Interviewer: The target is lysine N-acyltransferase MbtK from a Chloroflexia bacterium.

Target sequence: MTRRFNDVPDVQFRKLEEADLPVLKAWLEDPDVAPWYGSDSTDLDALRAEYGDKIRGERRDHSFIIQIDGEDAGYIQCYVIDDHPDYARQIRVDPGAVGIDLFIGEPSARNRGYGAAVIRAFLEQIVFGKLDATVAIIAPEPGNARAIRAYEKVGFVWQKTVHVVDEESPANTGDEYVMRLTREGFRSRDYVS

Starting binder: MSDDKVIYDFSDFSGLSDDELAELIIELALKNGEARLKVEDEEIMKKLFSLMKELGEENGMVVALERFKDEDGNPYYVITVYPKNQ

Predicted complex (target, then binder):
Amino acid sequence: MTRRFNDVPDVQFRKLEEADLPVLKAWLEDPDVAPWYGSDSTDLDALRAEYGDKIRGERRDHSFIIQIDGEDAGYIQCYVIDDHPDYARQIRVDPGAVGIDLFIGEPSARNRGYGAAVIRAFLEQIVFGKLDATVAIIAPEPGNARAIRAYEKVGFVWQKTVHVVDEESPANTGDEYVMRLTREGFRSRDYVS
Amino acid sequence: MSDDKVIYDFSDFSGLSDDELAELIIELALKNGEARLKVEDEEIMKKLFSLMKELGEENGMVVALERFKDEDGNPYYVITVYPKNQ
């Protein structure tokens, strides 16, 4: 489908399924994704262990495949930060805040400026929609200027940089550029891309 | 957050090197459960934040950086150190 009058993509989210794990593996192994969305292992059994509870609905984390113009393009998840107490104690954000993590996995969809559109759609449909959350948090690495700029366009504002320490998974230790957006702030904004 | 913590001011420690100050703030956080250091200069803040992150990892402490504006609109920074595990 070719866009002719609007360059705004059609963004939808479908729940992650086990059949998606091979494509998730391929995305996570891509050198343009791996530096920014780390995994301890991309072996399929490891991915099945890491994502299995989310797929089976055994956790309150919400994992989705991003679909852009009807095509699978990436991965997005959200979670109530308070459900992850070790993390919650470190970043010290609003009670009930919903954290968001994402990447655009398909090479043809990366670097197209879709990040802001994806986040806006996810906030509207899921975080502030279905989940009825009041605060959204996204926390890229401080060096990820492209991501930070995209999130600023959505209305996220930097609150703090936290050096998160994970002694059990040292690859997860690092600086998090904690950005915050309230439901009220999101709904009151005039979005001009 | 719940308890008022003493906010130490960088300017009160002119006799210490940056390394010595970072070590002192970590020691105060270990003793008191939390320590906060106000720094006005961005380059000094960056160096202290870097030093404190290393020391924090070694001591099970989280190091967080915030930026504020004073009543004249000038930015200043606060580096907070607190236990990873309560």

Designer: Every structure and binding effect we discuss is computed, not measured.

Interviewer: The first mutant carries E34R, K53M, M61D and N85F. Would you classify it as affinity-enhancing, affinity-reducing or neutral?

Designer: Strongly affinity-reducing, by prediction, with no reliable bound pose. In the starting binder, loop residue Glu34 forms a salt bridge with target Arg92, while Lys53 in helix 2 forms one with target Asp175 and rests against His163. Arginine at 34 would face a like charge, and methionine at 53 has none to offer. Either could matter, but the edits come together. The start remains the working design.

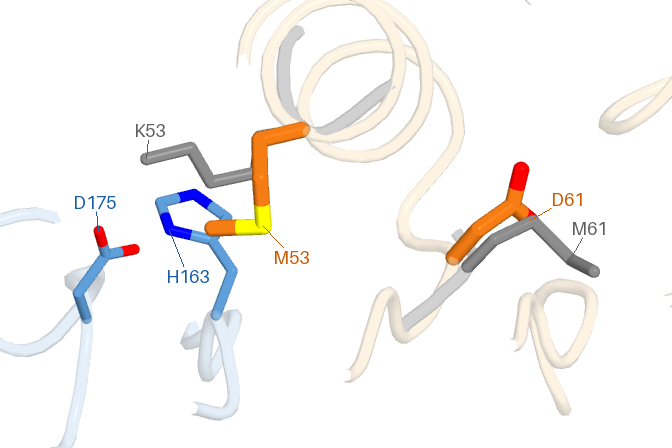
K53M and M61D overlaid on the earlier pose near target His163 and Asp175, with old side chains gray, new ones orange and target residues blue. Here and below, any dashes link polar atoms that lie close in one sampled model; the text counts only contacts that most of the models share.

Interviewer: Does Q86M make a weaker or stronger partner?

Designer: Apparently neither, in the model. The binder's last residue, Gln86, only grazes target Arg89 and Arg92, and methionine grazes just Arg89. There seems little to gain or lose here, and the edit is not kept.

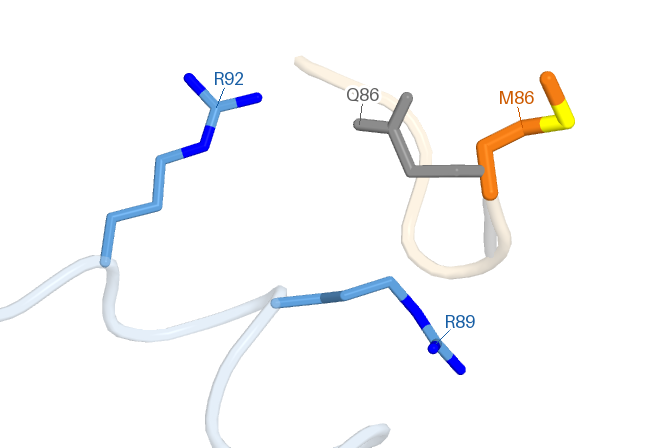
Q86M beside target Arg89 and Arg92.

Interviewer: True or false: with F49E, K53V, L65F and K84R, the binder no longer matches the working design's predicted binding.

Designer: True, it is predicted to bind far less well, and the pose shifts. In binder helix 2, position 49 loses its packing on target Thr161, and 53 loses His163 and Asp175. On strand 2, position 65 loses its backbone hydrogen bond to Thr161. Binder residue 84 trades packing against target Gln90 and Val165 for a salt bridge with Glu167, which apparently cannot cover the losses.

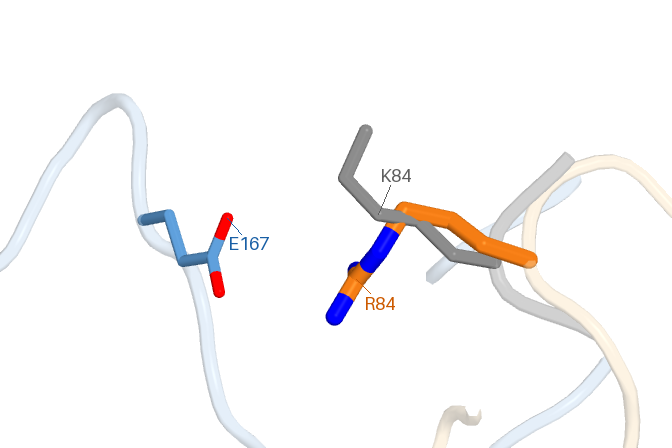
K84R near target Glu167, with the old binder overlaid on the new pose.

Interviewer: Your verdict on E34T, F49L, E66H and R67K: tighter, looser or the same?

Designer: Much looser, the prediction says, and no dependable pose emerges. Binder Glu34 gives up the charge that pairs with target Arg92. Binder Phe49 and Arg67, which lie against target Thr161 and Trp158 respectively, both shrink, while Glu66 only skims the target strand. Even conservative swaps may thin an interface, though I cannot single one out.

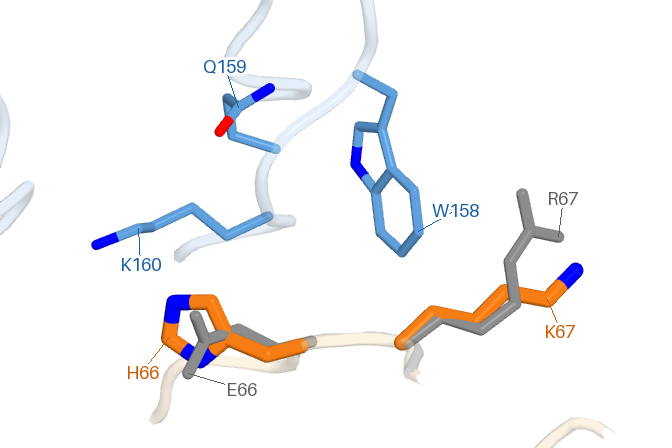
E66H and R67K overlaid on the earlier pose near target Trp158, Gln159 and Lys160.

Interviewer: How would you classify D4G?

Designer: Affinity-reducing, as computed. Position 4 lies in a loop near the binder's N-terminus and has no lasting target contact as either residue. Glycine might loosen that segment, but the contacts don't explain the drop.

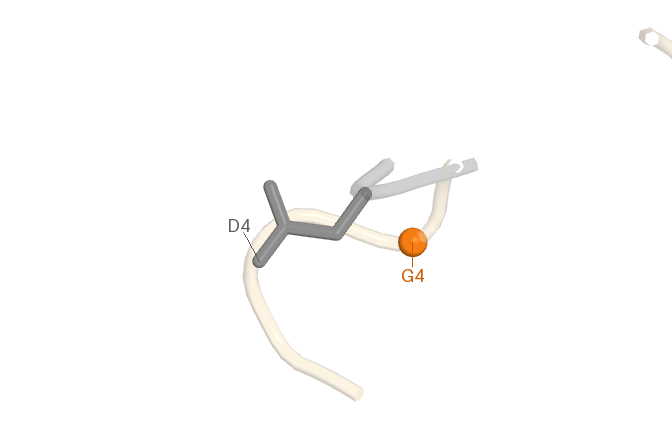
D4G, with no target residue close enough to show.

Interviewer: Is the mutant with F10Y, D18L, A64V and Y82F a weaker or stronger partner?

Designer: Neither, it appears: predicted binding is similar, although the pose differs. Binder positions 10 and 18 stay off the interface. Residue 64, on strand 2, moves from target Val162 to Gln90. On strand 3, binder Tyr82 packs against target Gln90 and Arg92 and hydrogen-bonds to the Gln90 backbone; phenylalanine, lacking the hydroxyl, lies against Arg89 instead. The working design is unchanged.

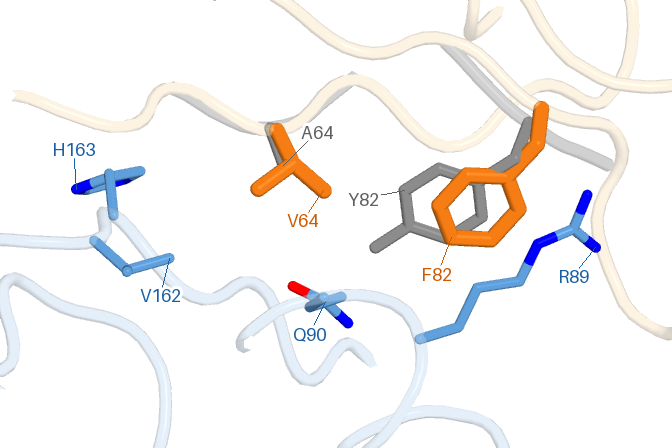
Y82F and A64V near target Arg89, Gln90, Val162 and His163, with the old binder overlaid on the new pose.

Interviewer: True or false: V63Q, L65F, E66F and Y82K leave predicted binding below the working design's.

Designer: True, far below, with no trustworthy pose. Binder Val63 and Leu65 make backbone hydrogen bonds to target His163 and Thr161, pairing strand with strand. Side chains don't make those bonds, but new ones could disturb their alignment. Lysine at binder position 82 also replaces a ring with a positive charge beside target Arg92.

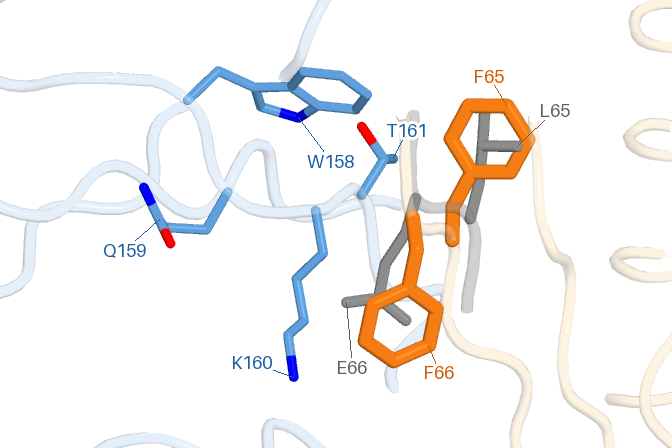
L65F and E66F overlaid on the earlier pose along target Trp158 through Thr161.

Interviewer: And G60F: tighter, looser or the same?

Designer: About the same, by prediction. Gly60 sits in a binder loop without steady target contact, and phenylalanine reaches target Glu167. A greasy ring against a charged loop residue probably earns little. Glycine stays.

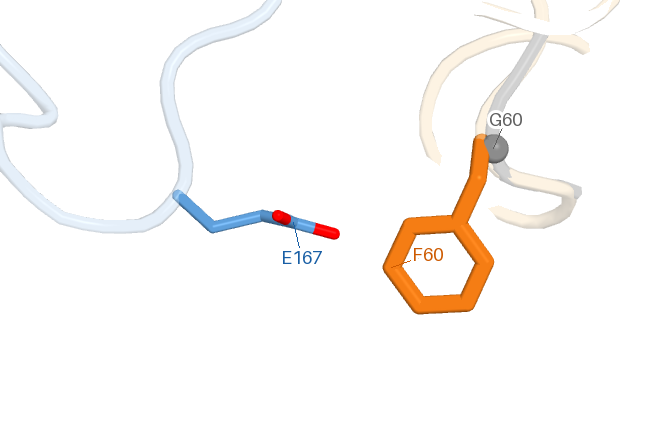
G60F beside target Glu167.

Interviewer: Is M52R affinity-enhancing, affinity-reducing or neutral?

Designer: Affinity-enhancing, in the model. Met52, in binder helix 2, has no consistent target contact. Arginine packs against target His163 and Asp175 and forms a salt bridge with the aspartate. Binder Lys53 gives up that same bridge, and binder Glu57 stops packing on His163, so this is a handover. Arginine's flat, charged tip probably suits the histidine and carboxylate better from this position. This mutant becomes the working design.

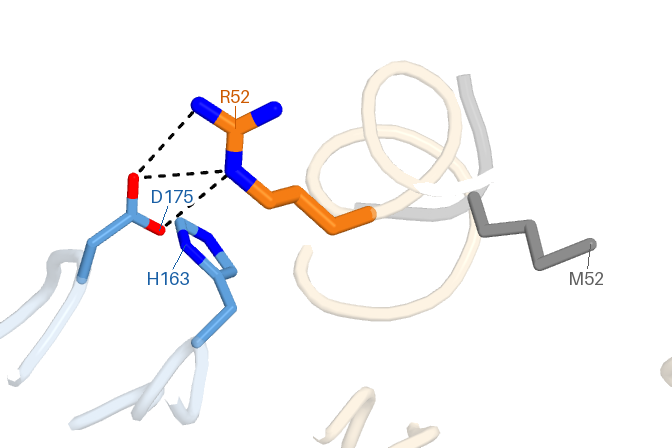
M52R with target His163 and Asp175.

Interviewer: Does L65F on its own make a weaker or stronger partner?

Designer: Much weaker, the prediction suggests. The backbone hydrogen bond to target Thr161 survives, but binder Phe49 loses its packing on that threonine. The added ring may crowd Phe49 out of place. That could also contribute to both earlier losses involving L65F.

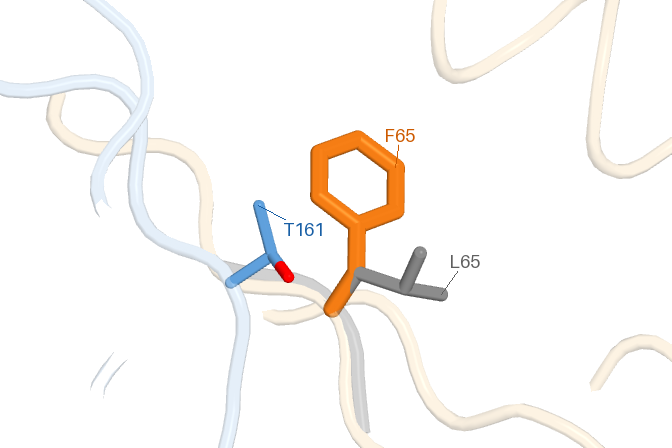
L65F next to target Thr161.

Interviewer: True or false: with R52I, the binder is no longer expected to bind as well.

Designer: True, it is expected to bind less well. Short, uncharged isoleucine loses touch with target His163 and Asp175. Binder Lys53 resumes its salt bridge with Asp175 without making up the difference, which suggests that it matters which residue supplies the charge. Arg52 stays.

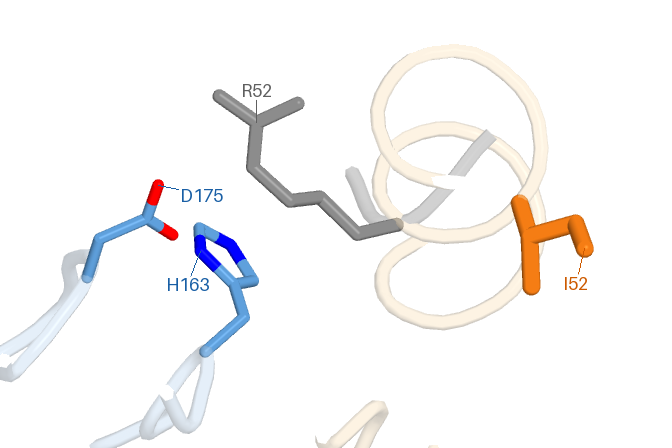
R52I near target His163 and Asp175.

Interviewer: What is the verdict on K53D?

Designer: Looser, as modelled. With Arg52 in place, binder Lys53 only brushes target His163, and aspartate does likewise. Binder Lys84 even gains contact with target Glu167. The contacts don't account for the loss, though a negative charge near target Asp175 could repel it or distract Arg52.

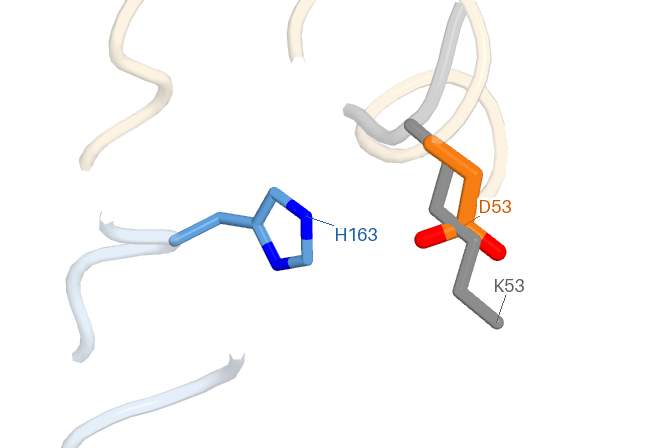
K53D near target His163.

Interviewer: Classify the mutant with F49Y, E66P, Y82I and N85H.

Designer: Predicted to be sharply affinity-reducing, without a convincing pose. Binder Glu66 rests against target Lys160 in the working design, and proline could distort the pairing strand there. Isoleucine at binder position 82 removes the ring and hydroxyl that engage target Gln90 and Arg92. Binder Phe49, against target Thr161, and the peripheral Asn85 change too, so the cause remains unresolved.

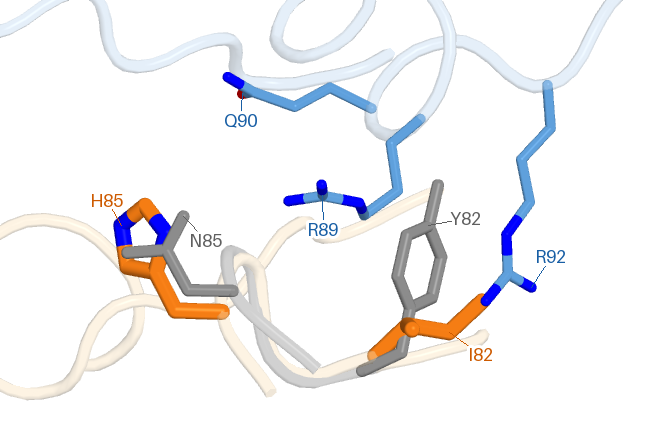
Y82I and N85H overlaid on the earlier pose near target Arg89, Gln90 and Arg92.

Interviewer: Do L48V, F49W, K53S and A64V make a weaker or stronger partner?

Designer: Stronger, according to the prediction. Binder Trp49 keeps the packing on target Thr161 with a larger ring. Where binder Ala64 merely skimmed Thr161 and Val162, valine sits against target Lys160 and Val162. Binder position 48 remains off the interface, Ser53 still just brushes target His163, and Glu34 loses its salt bridge to target Arg92. Fuller packing along the target strand is a plausible reason, but no edit is isolated, and A64V also appeared in a neutral mutant. All four join Arg52 in the working design.

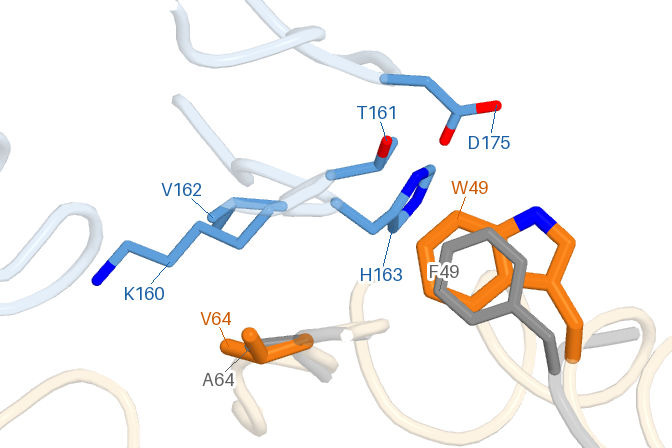
F49W and A64V near target Lys160 through His163 and Asp175.

Interviewer: True or false: with R67M, predicted binding falls short of the working design's.

Designer: False; it is predicted to bind about as well. Both side chains, on binder strand 2, lie against target Trp158. A long side chain covering the ring seems to matter more than charge. With no gain, arginine stays.

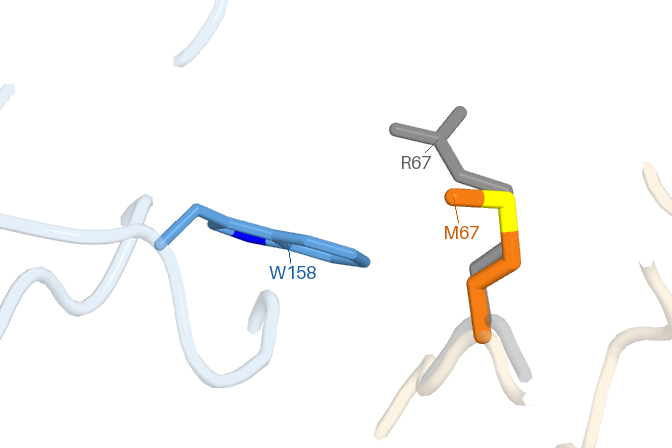
R67M against target Trp158.

Interviewer: Tighter, looser or the same for R52H?

Designer: Far looser, as computed. The binder's histidine packs against target His163 and hydrogen-bonds to it, but loses Asp175. Shorter and mostly uncharged, it seems unable to replace arginine's salt bridge, and position 53 no longer has a lysine to step in.

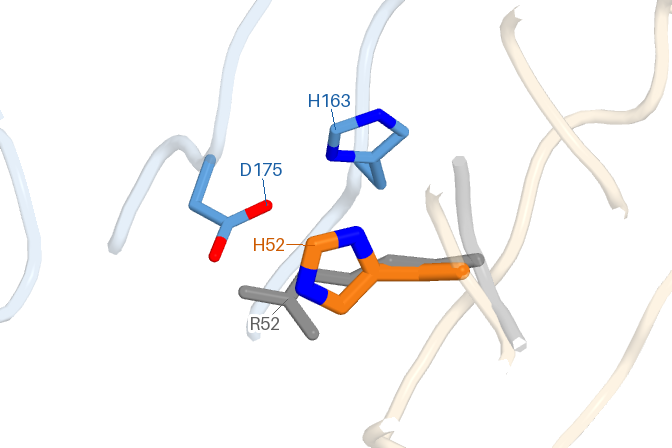
R52H with target His163 and Asp175.

Interviewer: How do you classify E57L, V62N, K84F and N85Q together?

Designer: Strongly affinity-reducing, in the prediction. In binder helix 2, Leu57 packs against target Val165, Pro170 and Thr173 but forfeits glutamate's hydrogen bond to His163. Binder Asn62 largely loses valine's contact with target Gln90. Binder Phe84 keeps only Glu167, losing Gln90 and Val165, and residue 85 leaves target Arg89. Binder Trp49 and Tyr82 pick up contacts, yet these apparently cannot offset the losses around His163 and Gln90.

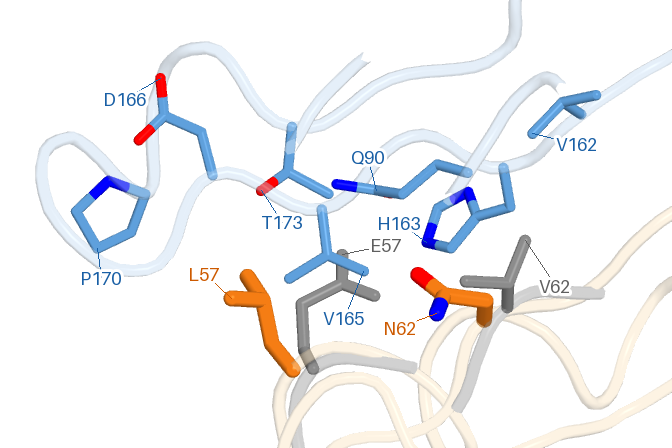
E57L and V62N near target Gln90, His163, Val165, Pro170 and Thr173.

Interviewer: Is the R52Q mutant a weaker or stronger partner?

Designer: Weaker, the model indicates. The binder's glutamine hydrogen-bonds to target His163 and Asp175 and still packs on the histidine, while binder Trp49 gains contact with both and with target Val162. Reaching Asp175 may be why it suffers less than histidine, but a neutral hydrogen bond seems a poor substitute for the charge pair.

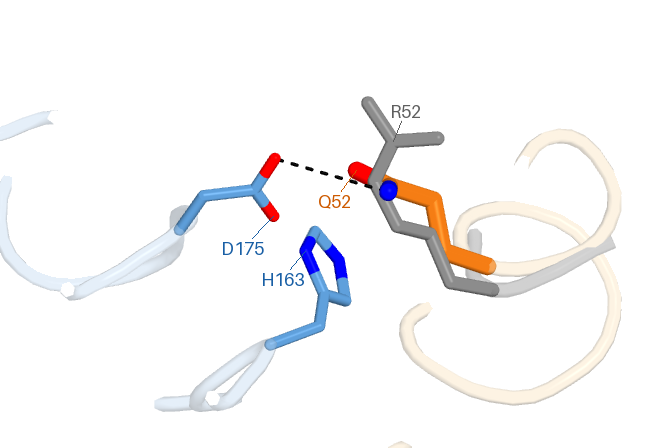
R52Q with target His163 and Asp175.

Interviewer: Which design is best overall?

Designer: The one carrying L48V, F49W, M52R, K53S and A64V. It is predicted to bind better than the start, with a confidently modelled interface.

Final binder: MSDDKVIYDFSDFSGLSDDELAELIIELALKNGEARLKVEDEEIMKKVWSLRSELGEENGMVVVLERFKDEDGNPYYVITVYPKNQ

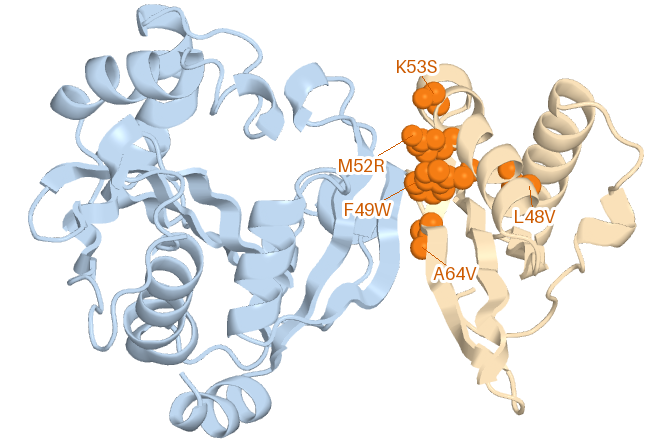
The final complex, with the target pale blue, the binder pale orange and side chains that differ from the start as orange spheres.

Interviewer: What does this target want from a binder?

Designer: The predictions favor a binder strand paired through the backbone of positions 63 and 65 with target His163 and Thr161. Keep leucine at 65 and a large aromatic at 49 against Thr161. Valine fits at 64, and either arginine or methionine at 67 covers target Trp158.

The clearest preference is arginine at binder position 52, lying against target His163 and pairing with Asp175; methionine, isoleucine, histidine and glutamine all do worse. The favored design also keeps Glu57 hydrogen-bonded to His163, with Val62, Tyr82 and Lys84 gathered around target Gln90, though none of these is tested alone.

The predictions argue against phenylalanine at binder position 65, aspartate at 53 and glycine at 4, and against changing several established contacts for hydrophobic ones without regard to their partners. Extra hydrophobic surface at the fringe, at 60 or 86, brings no predicted gain.